Client: The target is a TF-B3 domain-containing protein from Erythranthe guttata: MQRAAELLARLEQEYNLPSFVKCMLPSNVSQGFWLHLPKKFCTVNLPNEDTPVVLVDELGREHTTSYLLGRNGLSAGWRAFSMKHKLLKGDLLIFLLTEPCKFKVIHFF

The starting nanobody, numbered sequentially, is: QVQLVESGGGLVQPGGSLRLSCVDSRSIVSRSQSNWYRQAPGKERELVAALGPKGGTRYADSVKGRFTISRDNAKNTVYLQMRDLKPEDTAVYYCNLPSPPLIRNIPWGQGTQVTVSS

Co-folded model of the target and the binder:
């Protein structure tokens, strides 16, 4: 978590984009494949409805996921993203909102 | 702006070895995660090896035990040591850093060609 806070602070100072960091939990990458997003972030930055959200990886590939408003999280498509990138618990992901409903995702481990 | 230059590729027989180099012109490689990718003809670019800022490593299953990623901070260089090379390792190899948002426009370098054939 200290690495996540340091990375987030640096990103906010350098780029001034809406962003957050997630540390991968077993529920994100091996059991259930569900990704909760910070509620305050979602309220400010995402539509107030279920909507597609695109994740763009470091190779420029686009991955469509389903944002579910009622659960503040990514559901459909998240499993495929997690498996494609072979995410493990403890990995850090930085989500940068570069366009409406589109995140650049940066993977650290 | 960050510029990474790959070198060290070549033609090698199966079972051979090569060491690829990735030089950081702006001297930031020592503080970042460093990634090696490869792209074979007709295939999408894939992550081959990664070296975290604290020295942790991760490898694609197809190269585990044969490839080793390392860093020499004095030379601002990241290496990919490849051993026991196989024809399926034939590809153009690229290095890159996980980037802040502004670097999303950094073009890939030209890469370095590795060809494994008898």
């Amino acid at each position: 978590m200290q690495r996540a806070a340091e990375l987030l602070a640096r990103l906010e100072q350098e780029y001034n984009l809406p962003s957050f960091v997630k540390c991968m939990l077993p529920s994100n990458v091996s059991q259930g494949f569900w990704l909760h997003l910070p509620k305050k972030f979602c309220t400010v930055n995402l539509p107030n409805e279920d909507t597609p959200v695109v994740l763009v990886d470091e190779l420029g590939r686009e991955h469509t996921t389903s944002y579910l408003l009622g659960r503040n999280g990514l559901s459909a498509g998240w499993r495929a993203f997690s498996m494609k990138h072979k995410l493990l618990k403890g990995d850090l992901l930085i989500f940068l909102l570069t366009e409406p409903c589109k995140f650049k995702v940066i993977h650290f481990f | 702006q960050v510029q990474l230059v790959e070198s060290g590729g070549g033609l090698v027989q199966p079972g051979g070895s090569l060491r690829l180099s990735c030089v950081d012109s702006r001297s930031i490689v020592s503080r970042s995660q460093s990634n090696w990718y490869r792209q074979a003809p007709g295939k999408e670019r894939e992550l081959v090896a990664a070296l975290g800022p604290k020295g942790g490593t991760r490898y694609a299953d197809s190269v585990k035990g044969r490839f080793t990623i390392s860093r020499d901070n004095a030379k601002n260089t990241v290496y990919l040591q490849m051993r026991d090379l196989k024809p399926e390792d034939t590809a153009v190899y690229y290095c890159n850093l996980p980037s802040p948002p502004l670097i999303r426009n950094i073009p890939w370098g030209q890469g370095t060609q590795v060809t494994v054939s008898s």

Consultant: Every structure and binding outcome here comes from computation, not measurement.

Client: The first trial mutates the binder with N35D/R104L. N35 in CDR1 grazes target E58, and R104 in CDR3 grazes target T98 and K104. Is this predicted to be a worse binder?

Consultant: Yes, it is predicted to bind worse, and no reliable pose emerges. Aspartate might repel target E58, but neither mutation can be blamed alone. The starting sequence remains the working design.

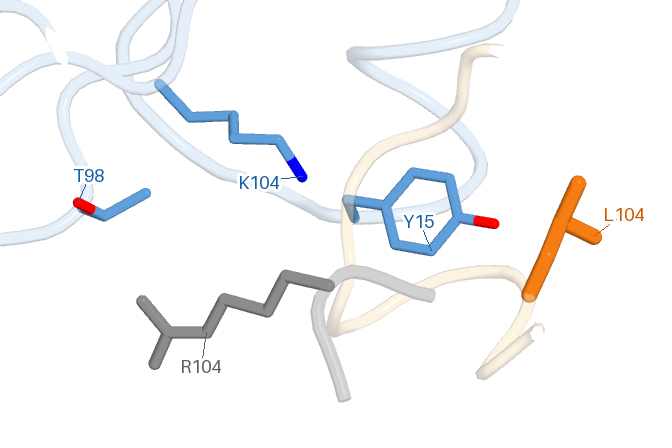
R104L overlaid on the earlier pose near target Y15, T98 and K104, with the old side chain gray, the new one orange and target residues blue. Here and below, any dashes link polar atoms that lie close in one sampled model; the description keeps to bonds found in a majority of the models.

Client: P53 in CDR2 lightly touches target F109. Would P53T be a predicted gain or loss?

Consultant: A gain, so it enters the working design. T53 only brushes target R3 and F109, but binder P100 now packs against target L7, and binder R31 no longer sits near the like charge of target R10. Replacing proline also frees a backbone NH for hydrogen bonding, which may help.

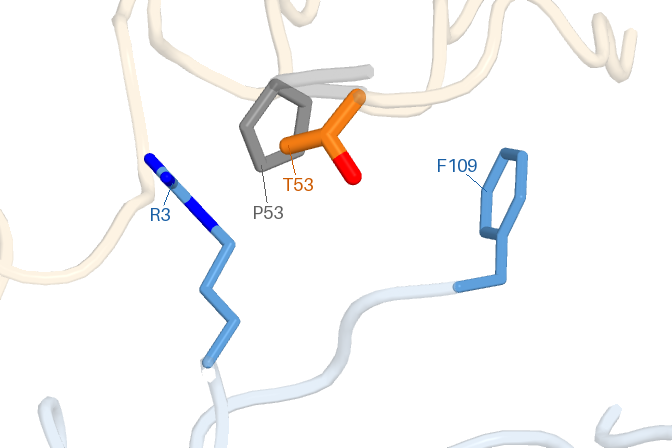
P53T with target R3 and F109.

Client: Its neighbor G52 also skims target F109. Would a G52V variant be expected to lose grip?

Consultant: Yes, its predicted grip loosens greatly, with no dependable pose. Valine may be too bulky here, or unable to adopt glycine's backbone shape. G52 stays.

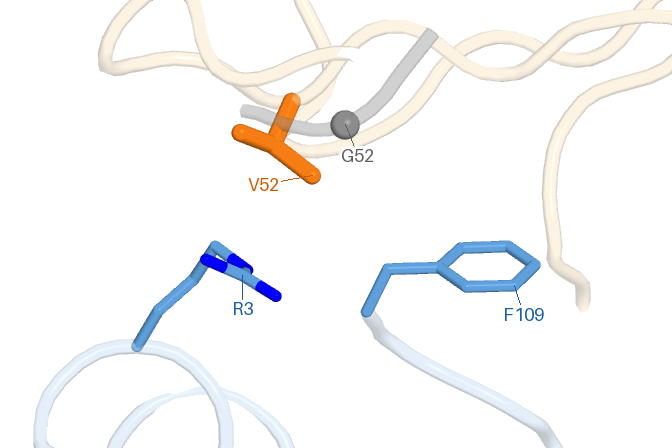
G52V with target R3 and F109.

Client: R31 in CDR1 now hydrogen bonds to target R3 through the backbone. Does R31G leave predicted binding intact?

Consultant: Yes, and it improves it, so R31G is carried forward. G31 makes no lasting contact. The benefit may come from removing a positive charge near the target's arginines, or from a more flexible loop.

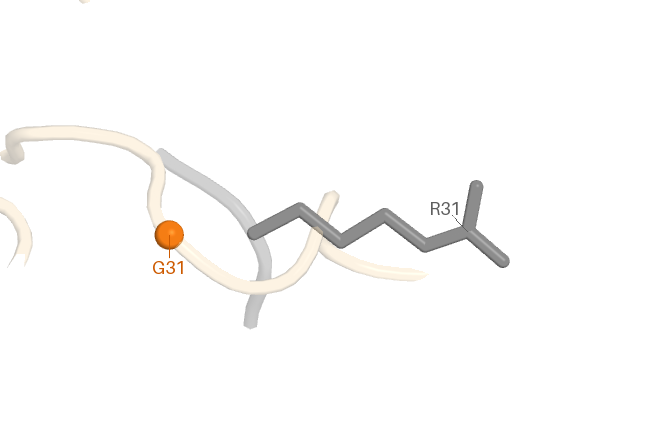
R31G, with the old binder overlaid on the new pose and no target residue close enough to draw.

Client: P101 in CDR3 has no steady contact in the working design. Is P101E a worse binder in the predictions?

Consultant: No, it binds about the same and is not kept. E101 forms a salt bridge with target R3, packs against R10 and makes a backbone hydrogen bond to Y15. Binder P98 and I103 also gain hydrophobic contacts. Perhaps the cost of stripping water from the charged groups cancels these additions.

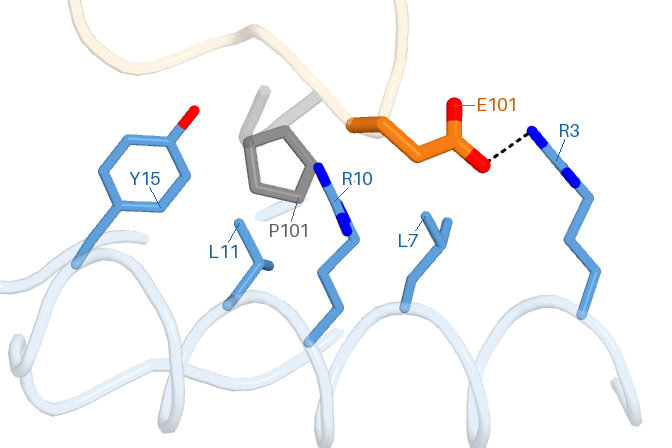
P101E with target R3, L7, R10, L11 and Y15.

Client: G56 in CDR2 just reaches target F109. Is G56N a modelled gain or loss?

Consultant: A large loss. N56 hydrogen bonds to the backbone of target F109, and binder Q33 and P100 add contacts. However, binder T53 loses its backbone-to-backbone bond with F109, and binder R104 loses its backbone bond to target Y15. The turn may need glycine's flexibility to sit properly.

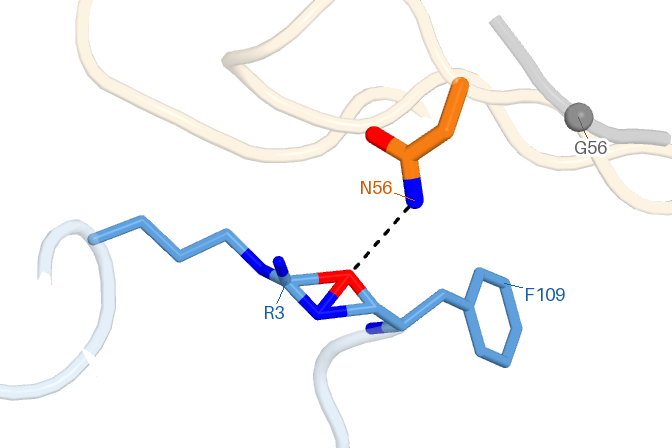
G56N with target R3 and F109.

Client: What about G56P, replacing that same lightly touching glycine? Would the predicted grip loosen?

Consultant: Yes, it loosens. P56 packs against target F109 and binder P100 against target I106, but the bond from binder R104 to target Y15 goes again. A polar residue and a rigid one both fall short, which suggests that glycine's small size or backbone freedom matters. G56 stays.

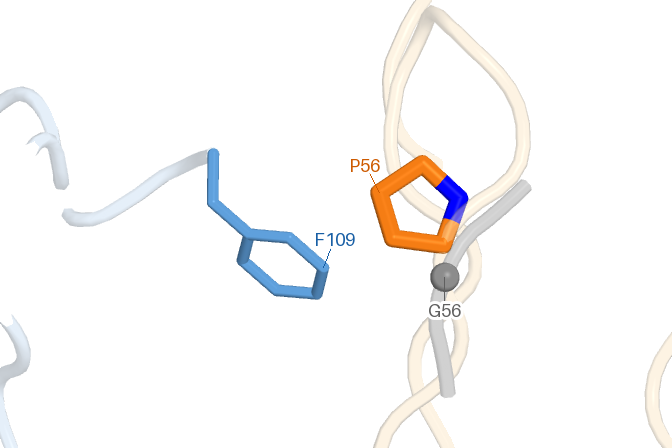
G56P with target F109.

Client: R58 in CDR2 lies against target L88 and F109 and forms a salt bridge with D91. Does computed binding survive R58T?

Consultant: No, it is severely impaired, and no convincing pose is found. Arginine offers a long stem for packing and a charged tip for the aspartate, while short, neutral threonine probably supplies neither. R58 stays.

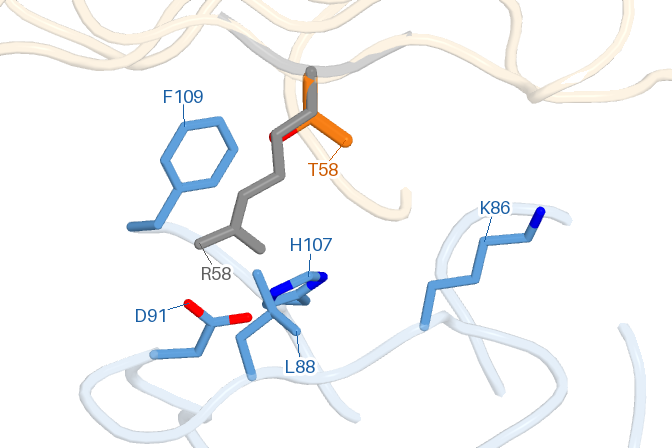
R58T overlaid on the earlier pose with target K86, L88, D91, H107 and F109.

Client: Next is G56N/P101S. G56 grazes target F109, and P101 holds no steady contact. Is the pair predicted to bind worse than the working design?

Consultant: Yes, so it is set aside. N56 again bonds to the backbone of target F109 while binder T53 loses its bond there, and binder D61 loses a salt bridge with target K86. S101 brushes target R10, E14 and Y15. The drop is smaller than with G56N alone, so serine may offset some of the harm.

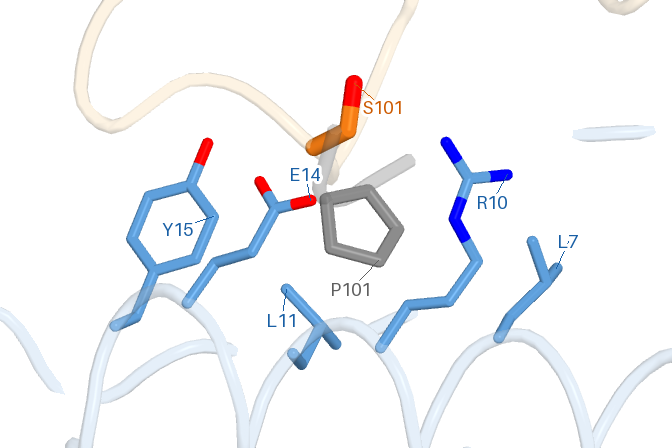
P101S with target L7, R10, L11, E14 and Y15.

Client: R58Q/I103N changes the arginine that meets target L88, D91 and F109, plus a CDR3 isoleucine that skims target Y15. Do the predictions show a gain or a loss?

Consultant: A large loss, without a trustworthy pose. Glutamine cannot form the salt bridge, which fits the R58T result, but the polar N103 could also contribute. Neither is kept.

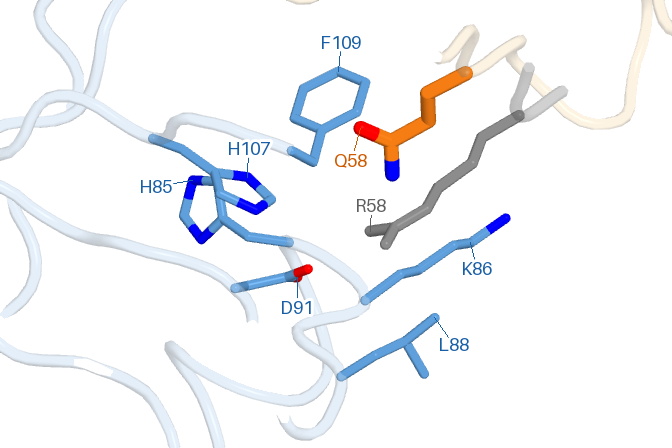
R58Q with target H85, K86, L88, D91, H107 and F109.

Client: Would I103V alone, trimming the residue that skims target Y15, be expected to weaken the grip?

Consultant: No, the expected grip stays about the same, and I103 is retained. V103 still grazes target Y15. Binder P100 gains packing with target L11 and binder N105 bonds to target K104, while binder R104 loses its bond to Y15. In this pose, one methyl group seems to matter little.

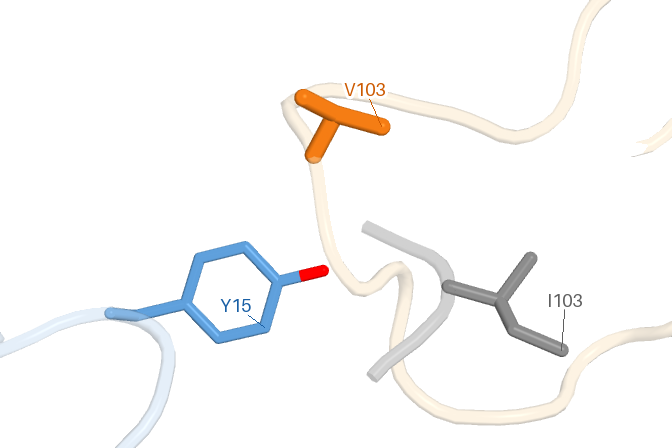
I103V near target Y15, with the old binder overlaid on the new pose.

Client: S99 in CDR3 makes slight contact with target I106. Does S99N preserve modelled binding?

Consultant: No, it impairs it, so S99 stays. N99 only brushes target E58, K104 and I106, and these contacts do not explain the decline.

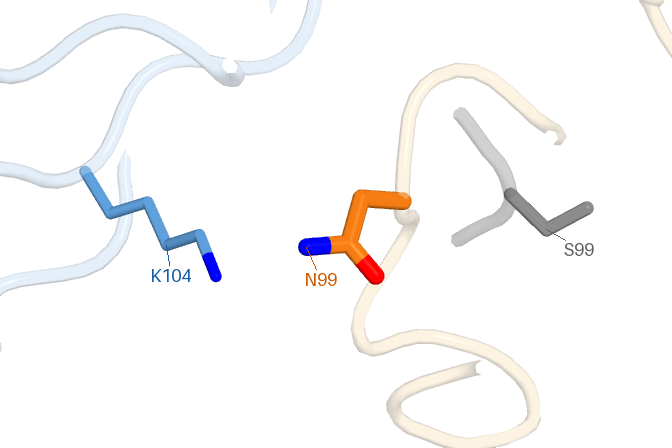
S99N near target K104, with the old binder overlaid on the new pose.

Client: Now take P101S/R104P. P101 lacks a steady contact, and R104 has its backbone hydrogen bond to target Y15. Is the result a worse binder by prediction?

Consultant: No, it is predicted to bind better, and both mutations join the working design. P104 packs against target Y15 and L17, while S101 just touches R10. Binder I103 gains packing with target L96 and I106, and binder P98 with target F108. The shifted proline may shape CDR3 to fit this hydrophobic surface, though the trial cannot divide the credit.

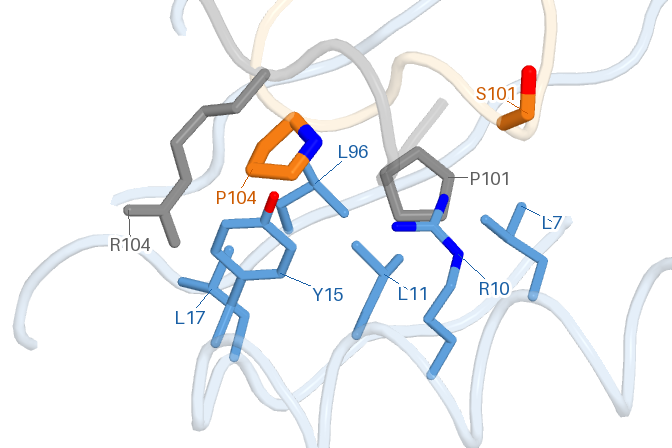
P101S/R104P with target L7, R10, L11, Y15, L17 and L96.

Client: In R58K/P100A, R58 starts out against target L88, D91 and F109, while P100 packs against target L7 and has a backbone bond to R10. Is that a computed gain or loss?

Consultant: A large loss, so both are dropped. K58 keeps the salt bridge with target D91 and the packing with F109, and bonds to H107, but no longer packs against L88. A100 has no lasting contact. The pose shifts, and binder I103 leaves target L11, L96 and I106, although binder L102 picks up L11 and I106. Either mutation could be responsible, and keeping the salt bridge is not enough here.

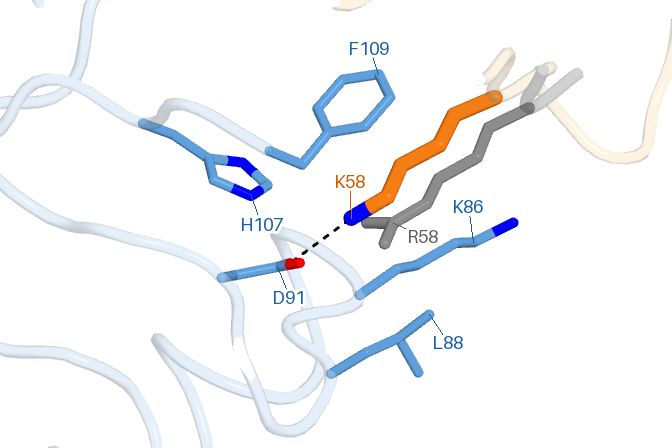
R58K with target K86, L88, D91, H107 and F109.

Client: P104 rests against target Y15 and L17. Would P104V be predicted to lose grip?

Consultant: Yes, its grip loosens. V104 makes no steady contact, the pose moves, and binder I103 loses target L11, L96 and F108. Valine is hydrophobic too, so proline's ring probably matters by holding the loop in shape. P104 stays.

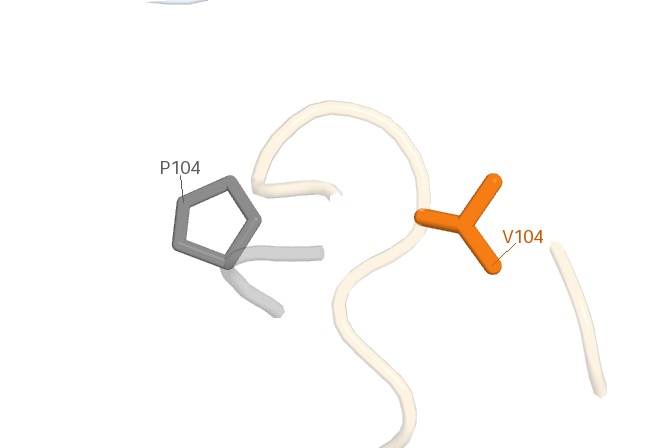
P104V, with the old binder overlaid on the new pose and no target residue close enough to draw.

Client: P98L/P104V replaces two CDR3 prolines, P98 against target F108 and P104 against target Y15 and L17. Is predicted binding left intact?

Consultant: No, it is impaired, and the pair is not adopted. L98 packs against target I106 and F108, and V104 against Y15 and L96, with a backbone bond to Y15. Yet binder I103 loses target L96, and binder I106 loses target I106. Even with valine making contact, the loop seems to fit less well.

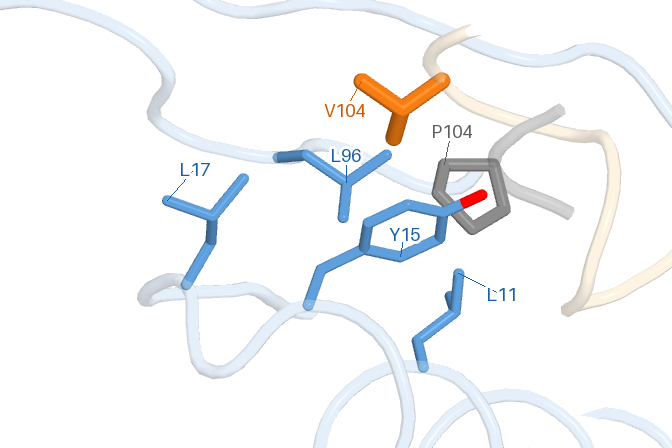
P104V with target L11, Y15, L17 and L96.

Client: R58Y/P104I replaces the arginine at target L88, D91 and F109 and the proline at target Y15 and L17. Is this expected to be a worse binder?

Consultant: Yes, far worse, with no credible pose. Tyrosine lacks the positive charge and isoleucine lacks the backbone constraint. Either could explain it, and the working design is unchanged.

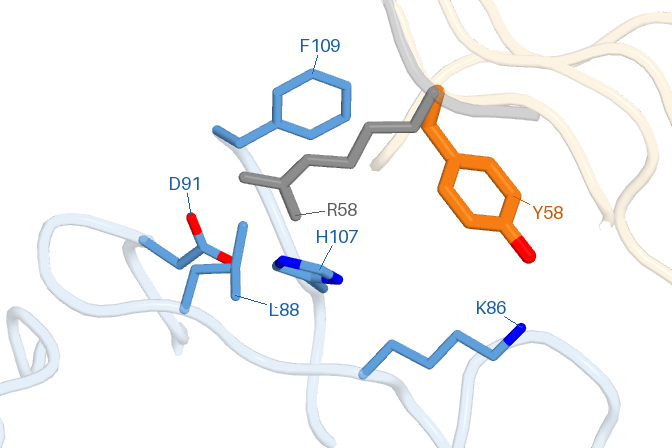
R58Y overlaid on the earlier pose with target K86, L88, D91, H107 and F109.

Client: Which design is best overall?

Consultant: The one carrying R31G/P53T/P101S/R104P, which has a confidently modelled interface and is predicted to bind far better than the start: QVQLVESGGGLVQPGGSLRLSCVDSRSIVSGSQSNWYRQAPGKERELVAALGTKGGTRYADSVKGRFTISRDNAKNTVYLQMRDLKPEDTAVYYCNLPSPSLIPNIPWGQGTQVTVSS

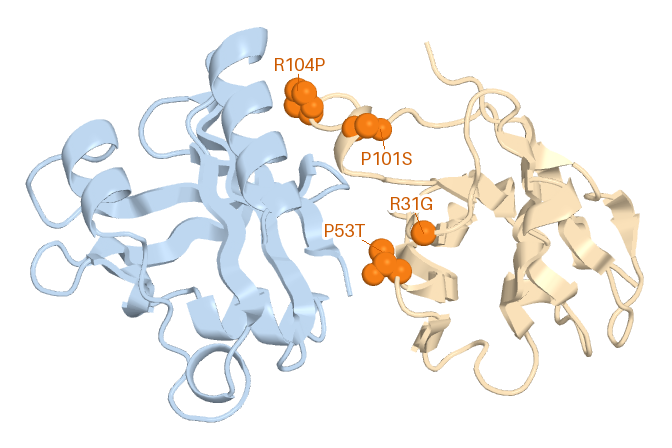
The final complex, with the target pale blue, the binder pale orange and side chains that differ from the start as orange spheres.

Client: So what does this target want from a binder?

Consultant: Around target F109, the predictions favor arginine at binder position 58, packing against target L88 and F109 while pairing with D91. Binder Q33 and T53 hydrogen bond to the F109 backbone, A50 packs alongside, and glycine suits positions 52 and 56.

On the target's hydrophobic surface, they favor a proline-shaped CDR3. Binder I103 meets target L7, L11, L96, I106 and F108, supported by binder P98 and P100, while P104 covers target Y15 and L17. In the framework, Y37, R45 and W108 surround target L59, and the acidic E44 and D61 pair with target R61 and K86, though no trial tests those positions.

The predictions argue against replacing binder R58 or P104, enlarging G52, G56 or S99, or keeping arginine at 31. They also warn against counting on a new contact alone, since it can come at the expense of the surrounding loop's fit.